The target is a bacterial HicB-like antitoxin domain-containing protein.

Target sequence: MRYPIAIEPGDATHAFGVVIPDLPGCFSAGDTLDEAIDNAREAAELWLATVIEDGGSAPPARSFAEHHVNPEFFGWIWAVISIDPATLTTKNVNQCARFLGTS

Starting nanobody, numbered sequentially along the chain: QLQLVESGGGLVQAGGSLRLSCTASGRTYFMGWFRQGPGKEREFVASILGSGGRTYYADSVKGRFTISRDNAKNTLYLQMNSLKSEDTAVYYCAKANRMIILPGGKYYFYPDVWGKGTRVTVSS

Predicted structure:
């Protein structure tokens, strides 16, 4: 599975931030671009594993043209991550989840 | 080695207010406040995301607590108003590189660094 990611460039006080537009609520960050991309793949795996365990399915990736027009991402770096479906069946969501905010 | 240092805790009467601060020694993106009351597990209070400034709150504190950040000072804040005895806890600042927010108010915050905490006691 492949998803486009939008990367906010870092600076002296901000890390690189990553949004995965087709995975709503899936966020990651890193001190370097390479770390941000690696953390995005892991966040996507956790997001997908959690949704599938809850009875959902992986959303389809929308086209880059649909995402590129969003002004929120102006000046951001675009990349693509690949998710191996086999990792989703071995991911333990409880090992990765630290805190659950709910009512 | 990123370090988080909380301050601003203390003793306050019910209905009162406190402002907690957390200063970071390095780059941050996702920040949050957690608390651990007597005999309870650590629970989510509030979080703030990167440059968008989006905020998320536990239902128990919505409308009373406000999370904010000052990026120039690399400092996270929690303004706590209308305090209740059940707000008595050690409050922890946390930084994360991954955060997942799902429908139904589910928040998965994956802290990389914790502060040492600041104690808040709300007297009746």

All structures and binding effects described here are predicted by computation, and none has been measured.

The first step, Arg98Phe/Tyr107Leu, is expected to make little difference, so the starting design remains the baseline. Binder position 98 gives up its salt bridge to target Glu42 but still touches that residue, and the new ring also reaches Ser28, Ala43 and Leu46. At binder position 107, the backbone hydrogen bond and packing move from target Gly101 to Phe99. Gains and losses may cancel.

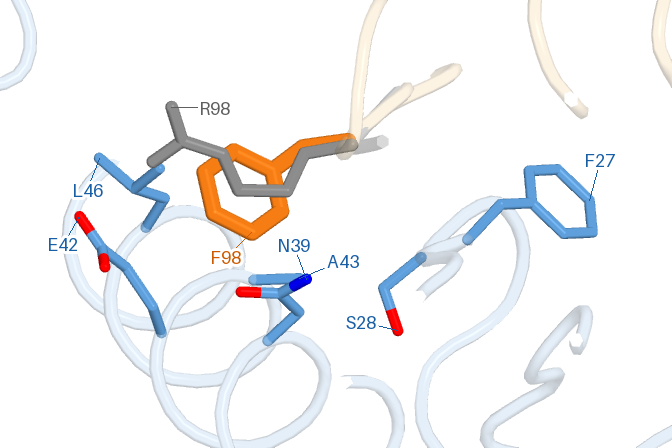
Arg98Phe, with the old side chain in gray, the new one in orange, and target residues including Glu42, Ala43 and Leu46 in blue. Only one of the repeated predictions is pictured each time, with dashes for its possible hydrogen bonds; a bond that most other predictions lack is treated as absent in the text.

Thr28Lys/Tyr108Trp is expected to hurt and is dropped. Binder Lys28 keeps the backbone hydrogen bonds to target Thr13 and Ala15. The bulkier Trp108 leaves target Thr50, Ala97 and Leu100 for Leu46 and Phe99, while binder Arg42 loses its contact with that phenylalanine. This rearrangement seems the likelier cause, although neither mutation is tested alone.

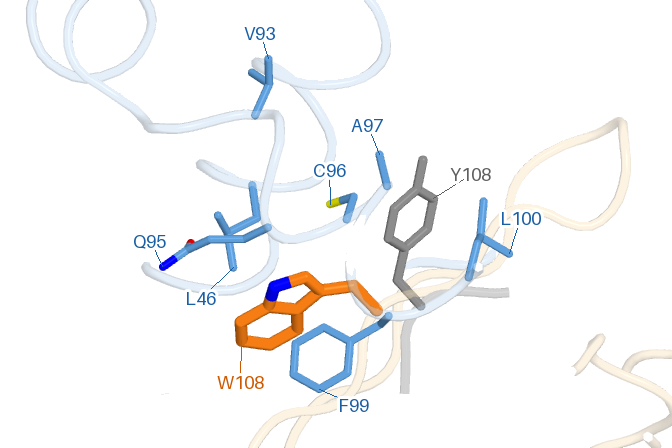
Tyr108Trp with target Leu46, Ala97, Phe99 and Leu100.

With Ser51Lys/Asn97Met, predicted binding stays level and the baseline stands. Binder position 51 exchanges a hydrogen bond to target Glu8 for a salt bridge to Asp11 and contact with His14. Binder Met97 retains the backbone bond to target Ala29 and extends to Gly30.

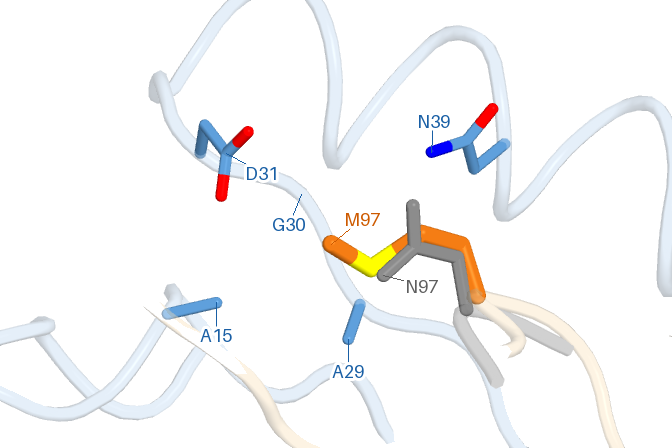
Asn97Met beside target Ala29, Gly30 and Asp31.

Asn97Leu/Gly105Thr is expected neither to help nor to hurt, and is not kept. Binder Leu97 holds target Ala29 through its backbone, as asparagine and methionine do, which may explain why this position accepts different side chains. Binder Thr105 rests against target Thr102 and Ser103, where glycine offers little contact, but no net benefit follows.

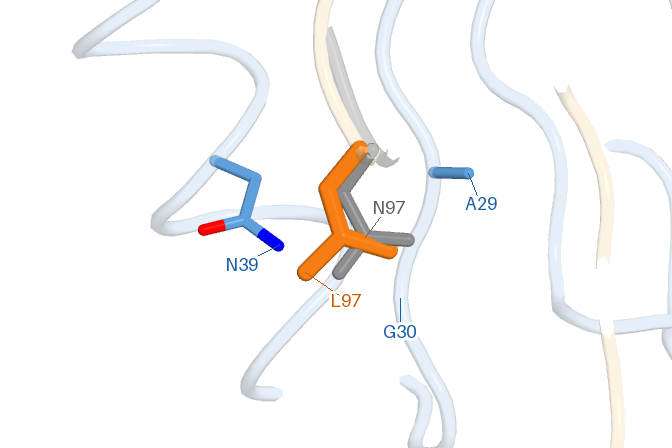
Asn97Leu near target Ala29, Gly30 and Asn39.

Arg98Ile/Lys106Gln is expected to help, and both mutations enter the baseline. Binder Ile98 lies against Glu42, Ala43 and Leu46 on a target helix, while binder Gln106 touches target Leu100. The gain comes despite the loss of salt bridges to target Glu42 and Asp54 and of some packing elsewhere. A compact, branched hydrocarbon plausibly suits the alanine and leucine patch better than a long, charged chain, and exposed salt bridges often contribute little because water competes for the charges. The credit still belongs to the pair.

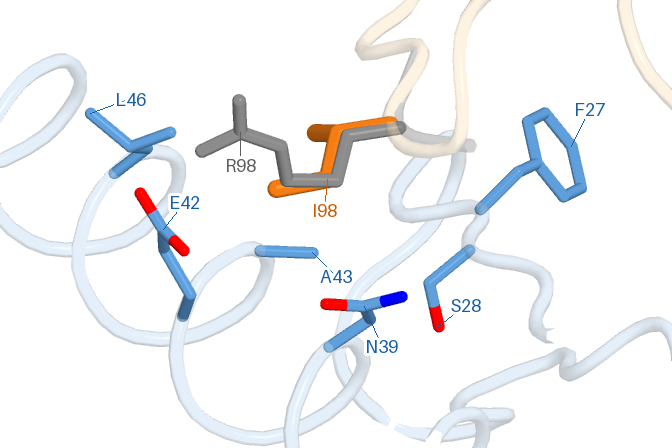
Arg98Ile with target Glu42, Ala43 and Leu46.

Arg27Ile/Gly105Gln is predicted to match the new baseline, which stays in place. Binder Ile27 keeps contact with target Thr13 and His14, but loses Ala15 and arginine's hydrogen bond to the Asp11 backbone. The backbone bond from binder position 105 shifts from target Ser103 to Gly101. Either the arginine's bond matters little or the other mutation offsets its loss.

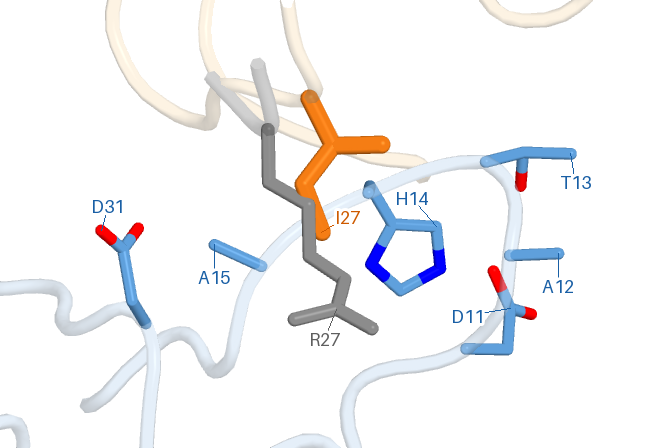
Arg27Ile alongside target Asp11, Thr13, His14 and Ala15.

The next step, Phe30Ile/Ile101Val, is expected to help greatly and becomes the baseline. Both side chains shrink while staying hydrophobic. Binder Ile30 still touches target Phe27 and Ser28 but no longer Ala29, and binder Val101 preserves the backbone bond to target Gly25 and the contact with Phe27. Elsewhere, binder Tyr29 gains packing against target Glu8, and binder Arg54 gains contact with target Phe27 and a salt bridge to Glu72. Less bulk around Phe27 may let the surfaces settle together, but these modest changes do not fully explain so large an effect or show which mutation matters more.

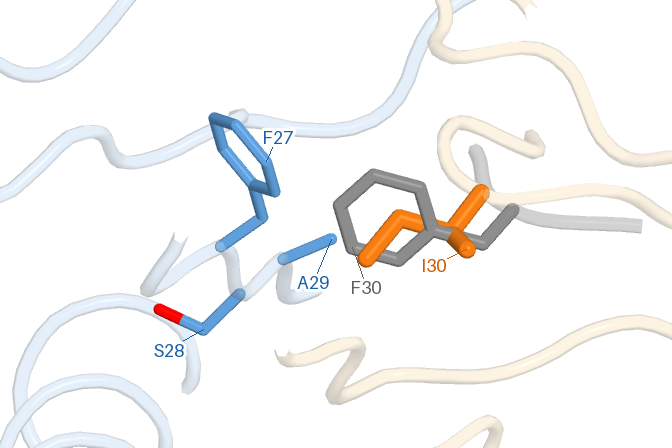
Phe30Ile beside target Phe27, Ser28 and Ala29.

Arg27Tyr/Ile98Tyr is expected to hurt, so the baseline is retained. Binder Tyr27 bonds to the backbone of target Ala12 instead of Asp11 and loses contact with Ala15. Binder Tyr98 touches the same helix residues as isoleucine and adds target Ser28, so a broader footprint is no guarantee of improvement. A large ring with a polar tip may fit this patch poorly, though the change at position 27 could also be responsible.

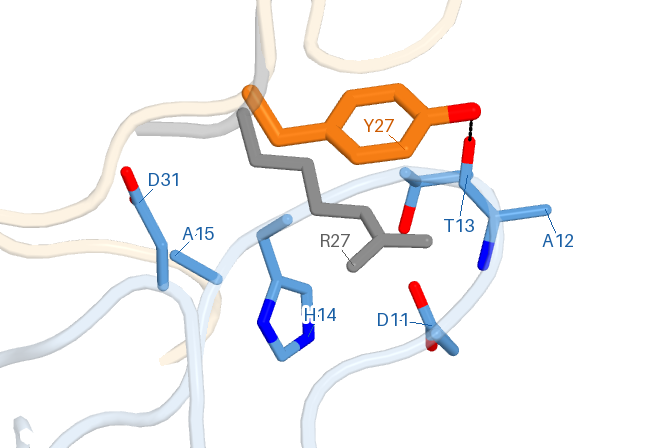
Arg27Tyr with the target loop from Asp11 to Ala15.

For Arg54Gly/Met99Leu, no real change in binding is expected, and neither mutation is carried forward. Glycine at binder position 54 removes the salt bridge to target Glu72 and the packing against Phe27. Binder Leu99 keeps its backbone bond to that same phenylalanine and now also lies against it. The new packing may compensate, or Arg54 may simply be dispensable.

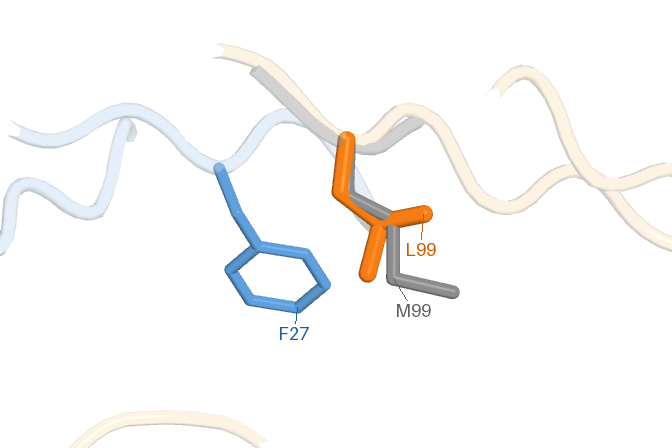
Met99Leu next to target Phe27.

Gly50Ala/Arg54Tyr also comes out neutral in the predictions, leaving the baseline as it is. The added methyl group of binder Ala50 brings contact with target His14. Binder Tyr54 stays against target Phe27 and replaces the Glu72 salt bridge with a hydrogen bond and packing. Together with the glycine variant, this suggests that position 54 does not need a positive charge.

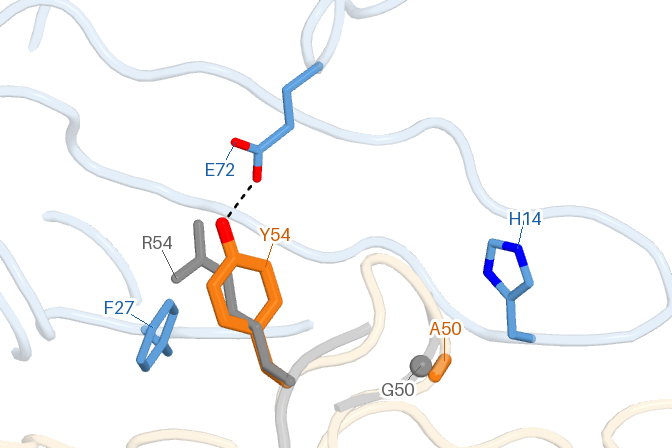
Gly50Ala/Arg54Tyr with target His14, Phe27 and Glu72.

Thr28Gly/Ile98Gly is expected to hurt badly and is discarded. Binder Gly98 has no side chain to cover target Glu42, Ala43 and Leu46, and only grazes Phe27 and Ser28. Binder Gly28 loses the backbone hydrogen bonds to target Thr13 and Ala15. Because threonine and lysine both support those bonds, glycine's flexibility may let the loop drift out of position. Separate anchors disappear together, so their shares of the damage are unknown.

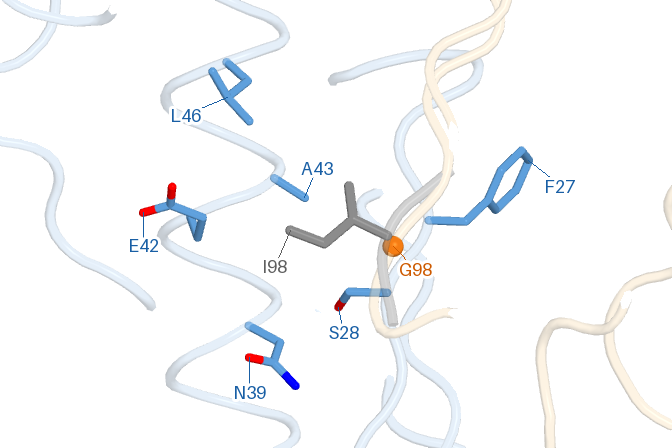
Ile98Gly with target Phe27, Ser28, Glu42, Ala43 and Leu46.

Leu49Ile/Met99Phe leaves expected binding about where it is, and the baseline holds. Binder Ile49 touches target Phe27 just as leucine does. The phenylalanine at binder position 99 keeps the backbone bond to target Phe27 and adds packing against both it and the target's own Phe99. Meanwhile, binder Asp59 and Lys62 lose their hydrogen bonds to target Thr102 and Ser103, perhaps offsetting the added aromatic contact.

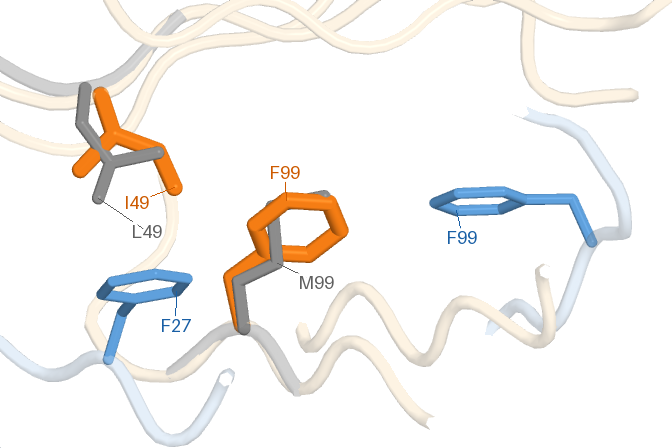
Leu49Ile/Met99Phe near target Phe27 and Phe99.

The pair Leu49Phe/Ile98Arg is expected to hurt and is set aside. Binder Phe49 reaches target Val19 as well as Phe27. Binder Arg98 restores the salt bridge to target Glu42 and also touches Ala43 and Leu46, so the contacts alone do not explain the decline. Placing a charge beside nonpolar surface may be costly, consistent with the earlier Arg98Ile step, or the larger residue at position 49 may crowd target Phe27.

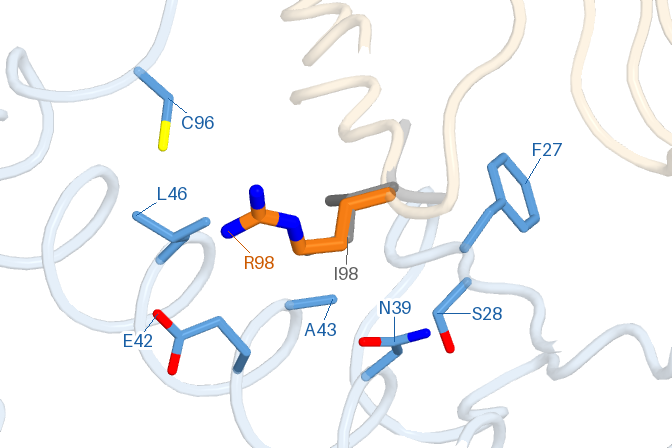
Ile98Arg beside target Glu42, Ala43 and Leu46.

Ser51His/Tyr56Trp is predicted to have little effect and is not adopted. Where serine only brushes target Glu8, binder His51 sits against Glu8, Glu72 and Trp76 and hydrogen-bonds to Glu72. Binder Trp56 makes firmer contact with target Phe27. In exchange, binder Tyr29 loses its packing against target Glu8, and binder Asp59 its bond to target Thr102. Filling this region brings no evident net gain.

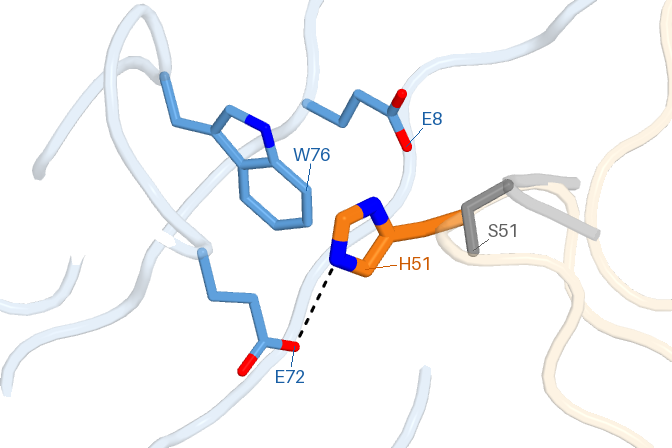
Ser51His with target Glu8, Glu72 and Trp76.

Tyr29Arg/Phe109His is expected to hurt, and the baseline is unchanged. Binder Tyr29 hydrogen-bonds to target Glu8 and lies against it and Ala15, Gly17 and Ala29. Arginine forms a salt bridge to Glu8 and a bond to the Ala15 backbone, and keeps the packing except at Glu8. A rigid ring may cover these small target residues better than a flexible, charged chain. However, binder His109 also makes closer contact with target Phe99 and could share the blame.

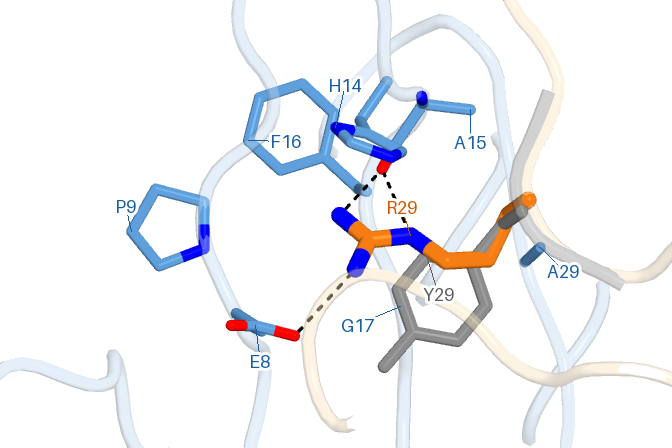
Tyr29Arg among target Glu8, Ala15, Gly17 and Ala29.

With Ile100Phe/Tyr110Ser, binding is expected to stay much the same, and the pair is not kept. Binder Phe100 maintains contact with target Leu46 and Trp47 and extends to Cys26 and Thr50. The short binder Ser110 loses tyrosine's contact with target Leu46. More hydrophobic coverage at one position may balance less at the other.

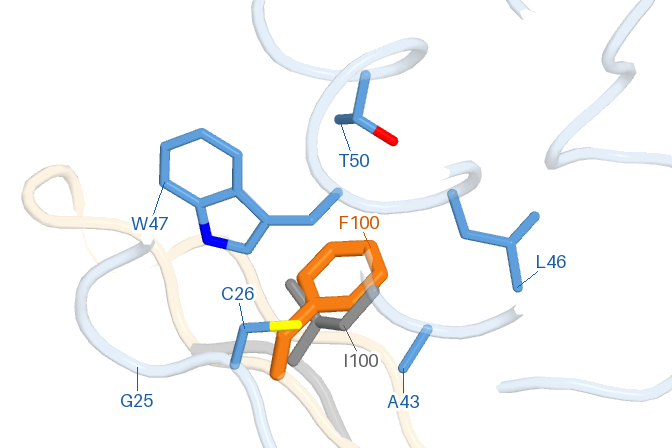
Ile100Phe with target Cys26, Leu46, Trp47 and Thr50.

The best design overall carries Phe30Ile/Arg98Ile/Ile101Val/Lys106Gln. Together these mutations are expected to help greatly relative to the start, and the interface is modelled with confidence.

Final sequence: QLQLVESGGGLVQAGGSLRLSCTASGRTYIMGWFRQGPGKEREFVASILGSGGRTYYADSVKGRFTISRDNAKNTLYLQMNSLKSEDTAVYYCAKANIMIVLPGGQYYFYPDVWGKGTRVTVSS

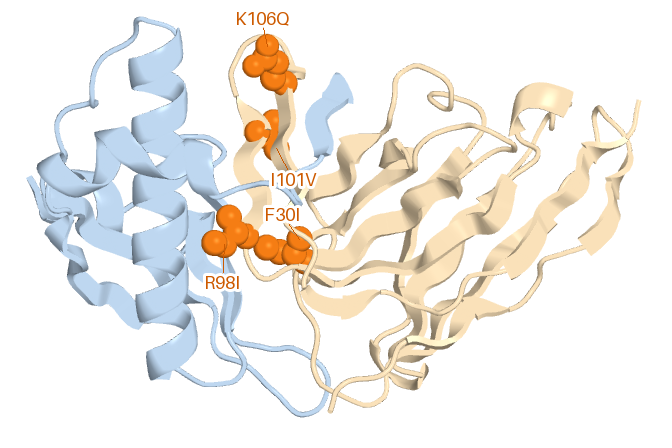
The final complex, with the target in pale blue, the binder in pale orange, and the side chains of Phe30Ile/Arg98Ile/Ile101Val/Lys106Gln as orange spheres.

The predictions favor a binder that combines backbone hydrogen bonds with hydrophobic side chains of moderate size. Binder positions 97, 99 and 101 pair with the backbone of target Ala29, Phe27 and Gly25, while binder Thr28 holds the target loop at Thr13 and Ala15. Around target Phe27, the preferred binder combination is the compact Ile30 and Val101, with leucine or isoleucine at 49. Against the target's Glu42, Ala43 and Leu46, the best designs place Ile98, introduced together with Gln106. Binder Tyr29 supplies a ring and a hydrogen bond to target Glu8. Hydrophobic or aromatic residues at binder positions 100, 102 and 108 cover target Leu46, Trp47 and Thr50, and binder Phe34, Pro111 and Trp114, never varied here, meet target Phe99.

The changes to avoid, each judged as part of a pair, are above all glycine at binder positions 28 and 98, followed by arginine or tyrosine at 98, arginine at 29, phenylalanine at 49 and tryptophan at 108. Positions 51, 54, 97, 99 and 105 accept varied side chains with little predicted effect. Across these steps, the predictions favor well-sized nonpolar packing and intact backbone pairing over added bulk or extra salt bridges.